# Designing a minibinder against rabbit zinc finger protein 717

The target is zinc finger protein 717 from the rabbit, Oryctolagus cuniculus, and the sequence used may be only part of the protein. The site lies in its N-terminal half, on helices and adjoining loops.

Target sequence: MAFEDLAVYFTWEEWQNMNKAQKILYRDEMLETYSSLLFLGHCITKPDLIFKLEQGAEPWMVSEFLNQNLPVKPYECNNCGKAFSYKSQLIIHQRIHTGEKP

The binder is an 82-residue helical minibinder that initially has no reliable docked position.

Starting binder: QIISIITRALKKMAEIAQYAKYLIKKAGSNSSKSSSIRLSMKFLLLLVRKEAVKEMKKKGISESDIEKAHIMLSKMAAKLLQ

In silico complex, binder last:
């Protein structure tokens, strides 16, 4: 099961017609989909879409949204206390504590 | 119960897809209208997933079960968009 089998994609035209709330919803849902795959032990190469969304490369995102106090590192590892900006980073990191294959 | 939430969400997704496909056929060769209907369908499917997960969290369902349900609903949404 690959991320590409679960993701919802938009054309450039569709993307241009999305309002701020729709773009936020899309970003959140795609990041959560990736996180769920990692949580369930599905090893995948990080999709280019996820890489772009994590970088905040959305020119139409309001700068106040980008500047609002995004949780600096809200995802903290219970084993070692290391903190991460995204849930997916925590999930990948936690595997070093379980001894399971990546 | 998580099963009833999943079942309700899957049924709603199927209804959205059926209606969207009907509207796309009715639009015929009007590519602008067809494109708008597909955009709406995509967002409605994402909202159904979001609301289902929100309900699961509200009911105190375990994070592990929520993640599994999210994947199931995501797989269905992607399948309906083919």
């Amino acid at each position: 099961m690959a991320f590409e089998d679960l993701a919802v994609y938009f054309t450039w035209e569709e993307w241009q017609n999305m309002n701020k709330a729709q773009k936020i919803l899309y970003r959140d849902e795609m990041l959560e989909t990736y996180s769920s795959l990692l949580f369930l032990g599905h090893c995948i190469t990080k999709p280019d879409l996820i890489f772009k969304l994590e970088q905040g490369a959305e020119p139409w995102m309001v700068s106040e949204f980008l500047n609002q106090n995004l949780p600096v590192k809200p995802y903290e590892c219970n084993n070692c206390g290391k903190a991460f900006s995204y849930k997916s980073q925590l999930i990948i990191h936690q595997r070093i504590h379980t001894g399971e294959k990546p | 119960q998580i099963i009833s939430i999943i079942t309700r969400a899957l049924k709603k997704m199927a209804e959205i897809a059926q209606y969207a496909k009907y509207l796309i056929k009715k639009a015929g060769s009007n590519s602008s209208k067809s494109s708008s209907i597909r955009l709406s369908m995509k967002f409605l499917l994402l909202l159904v997933r979001k609301e289902a997960v929100k309900e699961m969290k509200k009911k105190g369902i375990s994070e592990s079960d929520i993640e599994k349900a999210h994947i199931m609903l995501s797989k269905m949404a992607a399948k309906l968009l083919q």

All structures and binding outcomes here come from prediction, not experiment. Each variant makes replacements in the best binder so far, called the incumbent.

## 1. L39I+F43L

The binder is altered by L39I+F43L, and its predicted grip tightens greatly. A defined complex appears, with binder Ile39 against target Phe10, Glu14, Asn17 and Met18, and binder Leu43 against target Phe10, Gln22 and Leu25. These aliphatic side chains plausibly fit well around the shared aromatic ring, though their contributions cannot be separated. This variant becomes the incumbent.

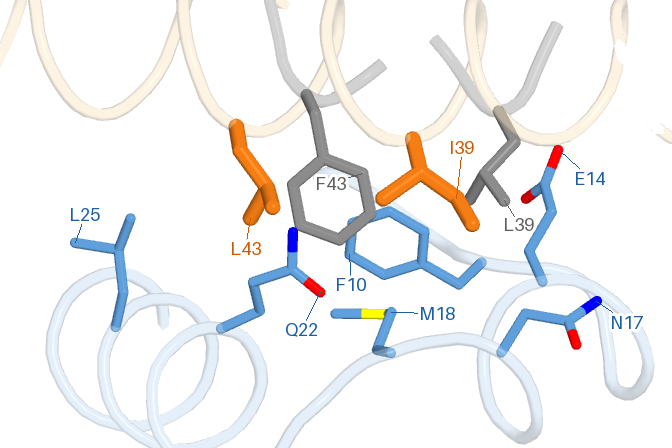
L39I+F43L near target Phe10, Met18 and Leu25, with old side chains in gray, new ones in orange and target residues in blue. Only one of the repeated predictions is pictured each time, with dashes for its possible hydrogen bonds; the text counts only contacts that most of the models share.

## 2. I71E+L81F

With I71E+L81F, predicted binding worsens. Binder Ile71 lay against target Met1, Leu6, Ser36 and Leu37. Glutamate keeps only Leu6 of these, adding Leu40 and a hydrogen bond to target His42, while binder Phe81 meets target Val8 as leucine did. A charge among hydrophobic residues is the likelier cost, and the pair is dropped.

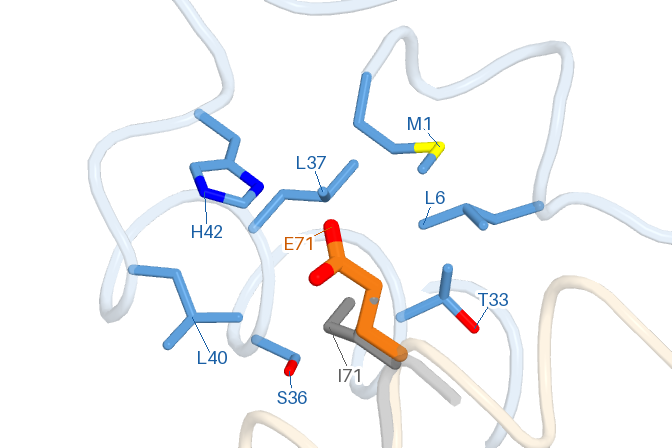
I71E near target Leu6, Leu37, Leu40 and His42.

## 3. I39H+L47Y

What I39H+L47Y does to predicted binding, relative to the incumbent, is reduce it. Binder His39 loses target Asn17, and binder Tyr47 only grazes target Leu25, which leucine packed against. Binder Leu46 also shifts off target Met30. The polar rings seem to fit less well than the aliphatic residues, which stay.

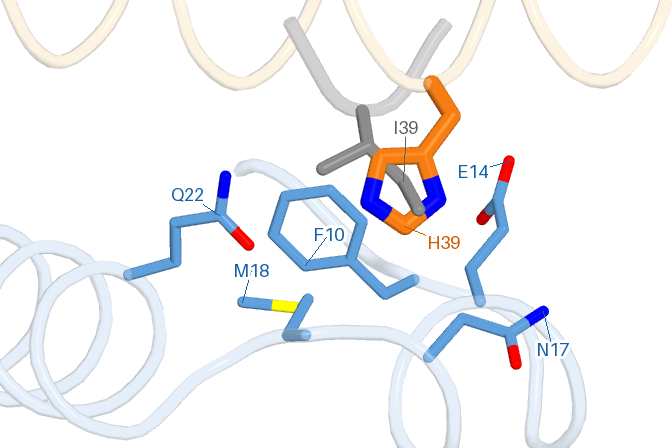
I39H among target Phe10, Glu14, Asn17 and Met18.

## 4. I39E+E67Q

I39E+E67Q appears in the model to impair binding and is set aside. Binder Glu39 hydrogen-bonds to the target Met18 backbone but loses Asn17 and brings negative charge beside target Glu14, which may repel it. Binder Gln67 gives up glutamate's hydrogen bond to target Ser36 and its contact with Leu40, so either replacement could be responsible.

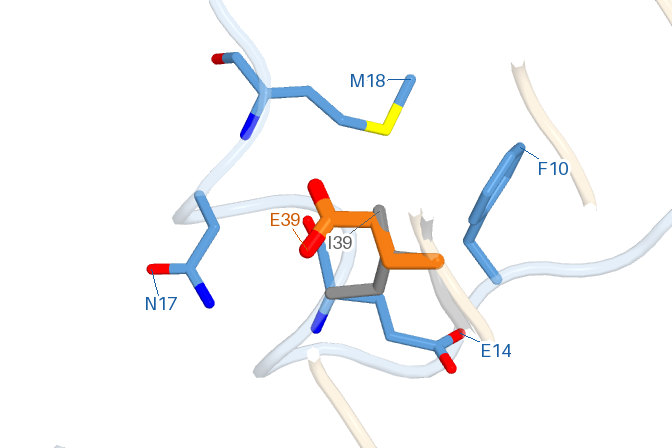
I39E near target Phe10, Glu14 and Met18, with the old binder overlaid on the new pose.

## 5. L43Y+E63V

In the computed complex, L43Y+E63V binds less favorably than the incumbent. Binder Tyr43 keeps target Gln22 and Leu25 but loses Phe10, and binder Leu46 and Leu47 let go of target Met30 and Leu25, respectively. Binder Val63 meets target Phe39 as glutamate did, so suspicion falls on the bulky tyrosine. Neither is kept.

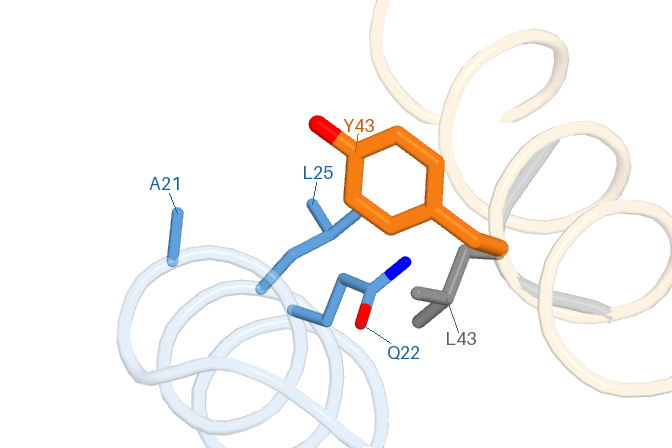
L43Y beside target Gln22 and Leu25, with the old binder overlaid on the new pose.

## 6. K50R+H70R

Relative to the incumbent, K50R+H70R is predicted to bind better. Binder Arg50 adds a salt bridge to target Glu29, which lysine merely touched. Binder Arg70 trades histidine's packing against target Thr33 and Ser36 for a salt bridge to Glu32, keeping the Ser36 hydrogen bond. Long cationic side chains plausibly suit this acidic stretch, and both are carried forward.

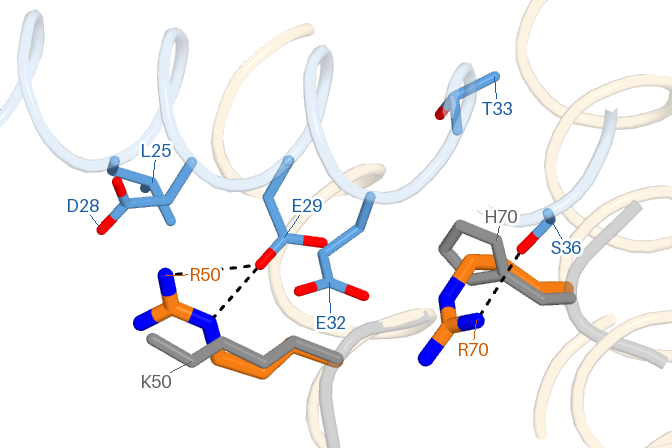
K50R+H70R facing target Glu29, Glu32 and Ser36.

## 7. K42R+K75R

The replacements K42R+K75R loosen the predicted grip. Binder Arg42 keeps lysine's contacts with target Val8, Phe10 and the Tyr9 backbone but loses the salt bridge to Glu14. Binder Arg75 still touches target Met1 and Leu6. Geometry at position 42 may therefore matter as well as charge, and both lysines remain.

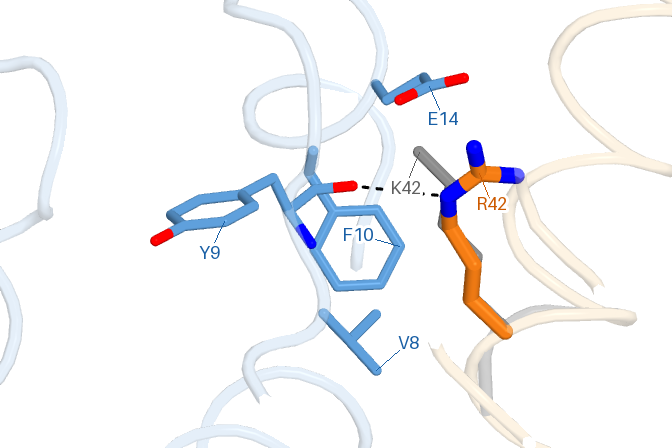
K42R beside target Val8, Tyr9, Phe10 and Glu14.

## 8. L46A+K68N

For L46A+K68N, computed binding worsens sharply, and the binder no longer docks reliably. Binder Leu46 sat among target Val8, Tyr26, Glu29 and Met30, while binder Lys68 touched only target Leu40. Alanine probably leaves a central hollow unfilled, though asparagine may contribute. The incumbent stands.

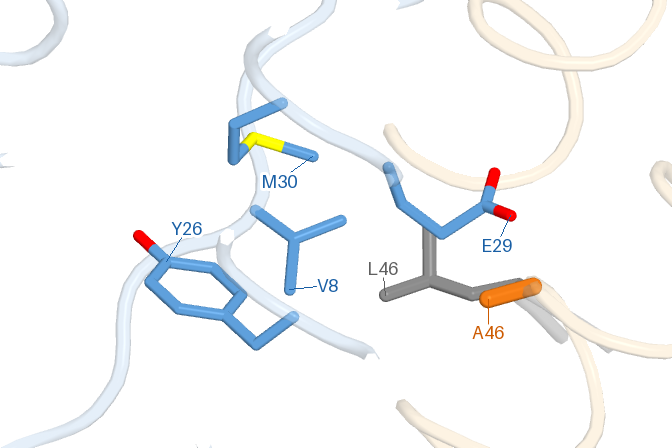
L46A with target Val8, Tyr26, Glu29 and Met30.

## 9. S35N+R49Y

The predicted effect of S35N+R49Y is to reduce binding greatly. Binder Asn35 hydrogen-bonds to target Glu13, which serine only brushed. Binder Tyr49 keeps arginine's hydrogen bond to target Thr33 but loses both the salt bridge and the backbone hydrogen bond to Glu29. That loss may matter, but it is not tested alone. Both replacements are discarded.

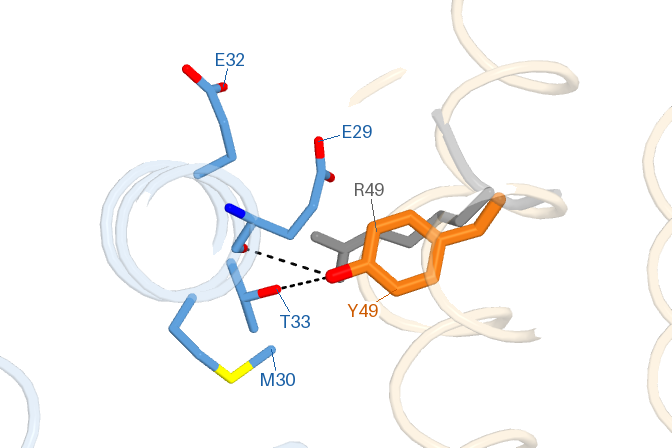
R49Y near target Glu29 and Thr33.

## 10. L43F+K68D

L43F+K68D appears to impair modelled binding severely and is not retained. Binder Phe43 adds target Met18 and Tyr26 to leucine's contacts, but binder Ile39 loses target Asn17 and Met18, suggesting that the ring crowds its neighbor. Binder Asp68 still touches target Leu40, although its reversed charge could also hurt near an acidic surface.

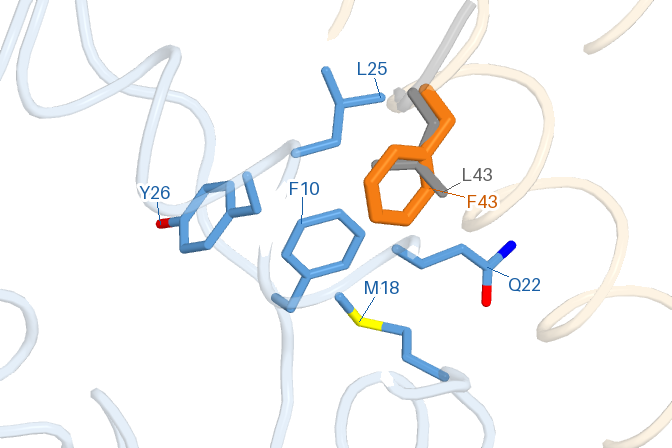
L43F among target Phe10, Met18, Gln22, Leu25 and Tyr26.

## 11. S35N+S74I

In the model, S35N+S74I binds far less favorably than the incumbent, which stays. Binder Asn35 again bonds to target Glu13. Binder Ile74 adds target Thr33 to serine's Leu6 contact, while binder Ile71 loses target Leu6 and binder Glu67 and Lys68 lose target Leu40. Added bulk may displace the third helix, but S35N, shared with variant 9, is also suspect.

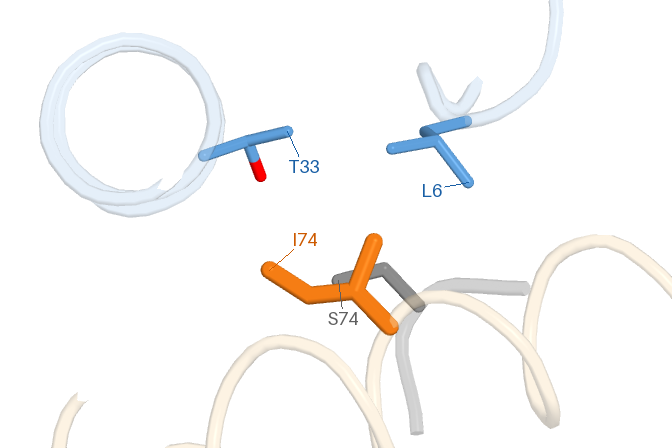
S74I beside target Leu6 and Thr33.

## 12. E67H+I71L

Compared with the incumbent, E67H+I71L is expected to bind better. Binder His67 preserves glutamate's hydrogen bond to target Ser36 and its packing against Ser36, Phe39 and Leu40. Binder Leu71 keeps target Ser36 and Leu37 and exchanges Leu6 for Met1 and Leu40, while binder Ser64 reaches target Phe39. Removing a charge and reshaping the hydrophobic contact could both help. This is the new incumbent.

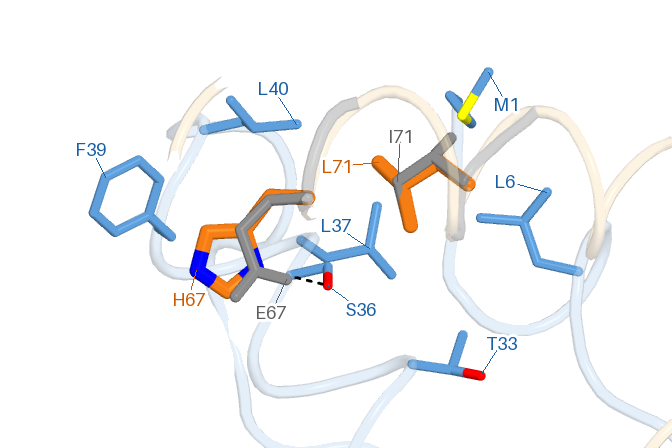
E67H+I71L against target Met1, Ser36, Leu37, Phe39 and Leu40.

## 13. I2L+E51D

Altering the binder by I2L+E51D loosens its computed grip. Neither position touches the target consistently, before or after. Elsewhere, contacts come and go, including loss of the salt bridge from binder Arg50 to target Glu29. Aspartate's lower helix propensity might be involved, but the contacts give no direct explanation. The pair is dropped.

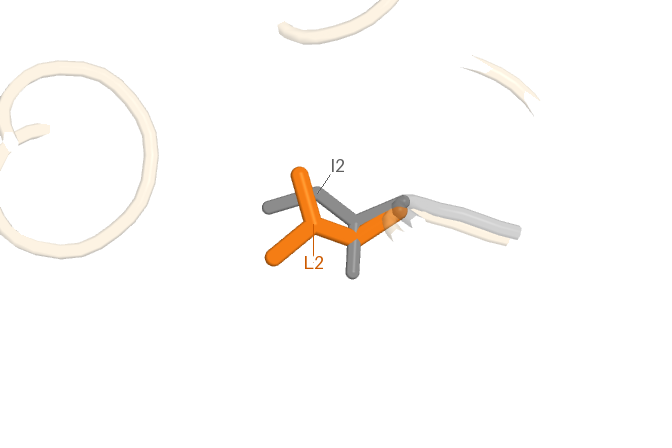
I2L, with the old binder overlaid on the new pose and no target residue close enough to draw.

## 14. R49Q+V53K

With R49Q+V53K, predicted binding holds about level. Binder Gln49 gives up arginine's bonds to target Glu29 and Thr33. Binder Lys53, where valine had no lasting contact, forms a salt bridge to target Glu32, and binder Arg70 switches to target Glu29. The charged network seems able to compensate, so Arg49 is not indispensable. The incumbent is unchanged.

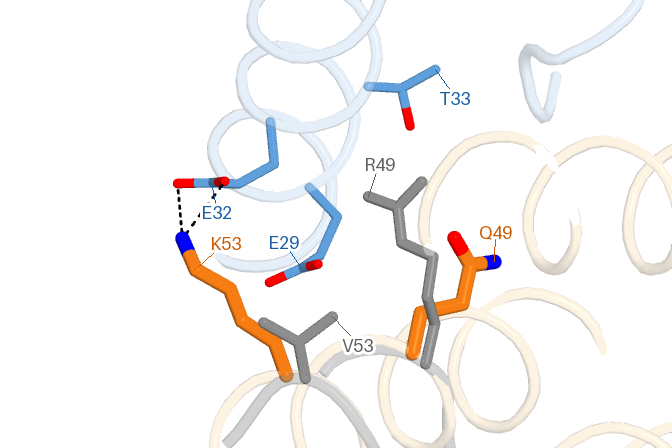
R49Q+V53K near target Glu29, Glu32 and Thr33.

## 15. S31F+L47W

What S31F+L47W does to predicted binding is essentially nothing. Binder Phe31 only skims target Glu13, like serine, and binder Trp47 rests on target Leu25, like leucine. These positions seem peripheral enough to accept large rings without benefit, and neither is adopted.

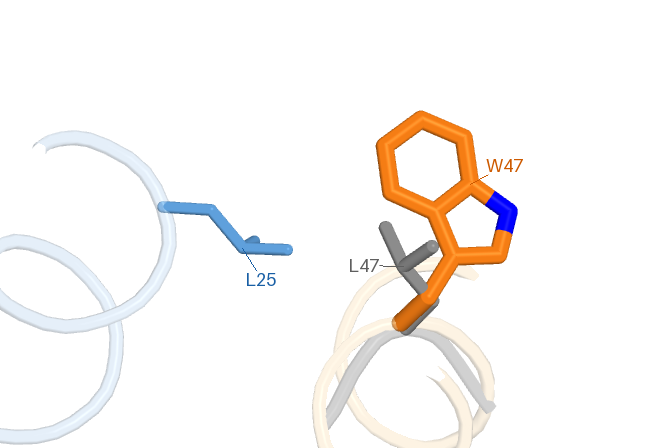
L47W beside target Leu25.

## 16. R70E+K75Y

R70E+K75Y appears to have little effect on modelled binding and is not carried forward. Binder Glu70 keeps the hydrogen bond to target Ser36 but replaces the Glu32 salt bridge with a like-charge approach. Binder Tyr75 touches target Leu6 as lysine did. Either the bridge matters less than variant 6 suggests, or tyrosine offsets its loss.

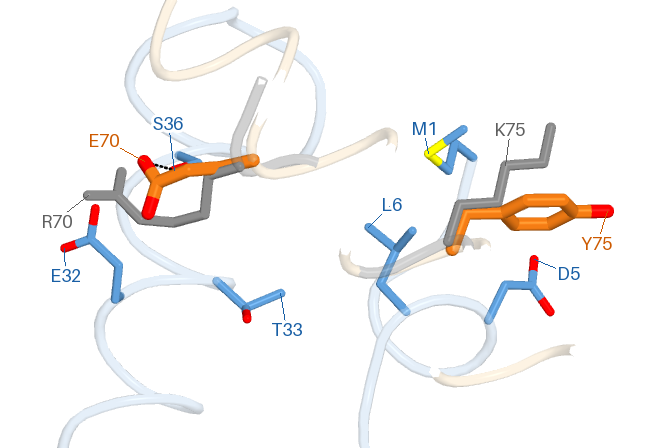
R70E+K75Y near target Leu6, Glu32 and Ser36.

## 17. L46A+R70K

In the predicted complex, L46A+R70K binds much less favorably than the incumbent. Binder Ala46 keeps only target Glu29, losing Val8, Tyr26 and Met30. Binder Lys70 retains the salt bridge to target Glu32 but loses the Ser36 hydrogen bond. Given variant 8 and the tolerance of position 70, losing leucine is the probable cause. Both replacements are rejected.

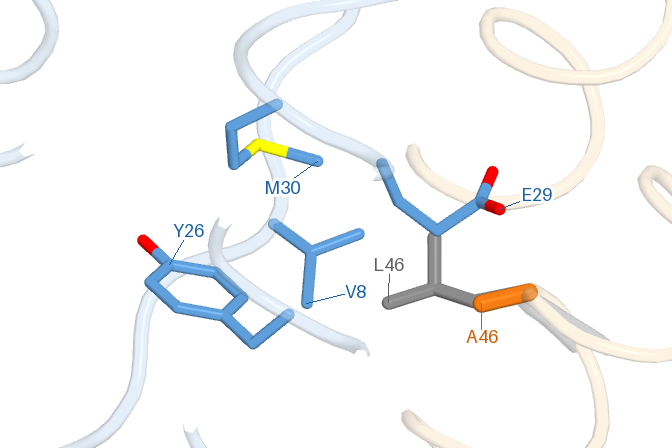
L46A against target Val8, Tyr26, Glu29 and Met30.

## The resulting design and what the target wants

The best design is variant 12, carrying L39I+F43L+K50R+E67H+H70R+I71L. It is predicted to bind far better than the start, through a confidently modelled interface.

Final binder: QIISIITRALKKMAEIAQYAKYLIKKAGSNSSKSSSIRISMKLLLLLVRREAVKEMKKKGISESDIHKARLMLSKMAAKLLQ

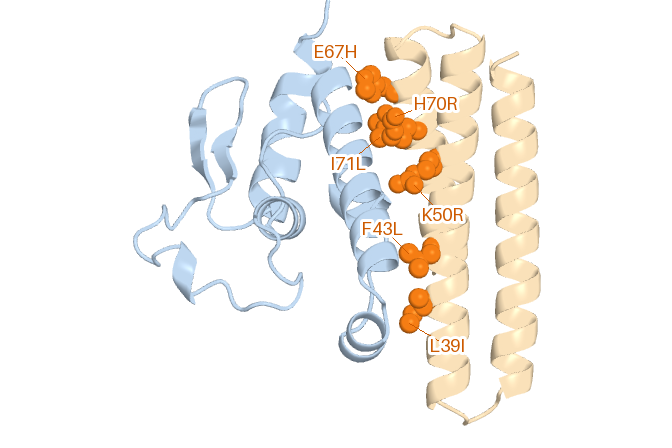
The final complex, with the target in pale blue, the binder in pale orange and side chains that differ from the start as orange spheres.

Although every replacement was tested with a partner, the predictions favor an aliphatic ridge on the binder's second helix: Ile39 and Leu43 around target Phe10, and Leu46 among target Val8, Tyr26 and Met30. Beside it, binder Lys42 reaches target Glu14. On the third helix, they favor binder His67 at target Ser36 and Phe39, Leu71 against target Leu37 and Leu40, and a small residue at position 74. Binder arginines at 49, 50 and 70 complement target Glu29 and Glu32, though this network can rearrange.

The predictions argue against shortening binder Leu46, aromatic rings at position 43, histidine or glutamate at 39, arginine at 42 and glutamate at 71. Asparagine at 35 and replacements of Lys68 also warrant caution. Extra contacts alone do not ensure better predicted binding, and side chains that fit without displacing their neighbors seem to fare best.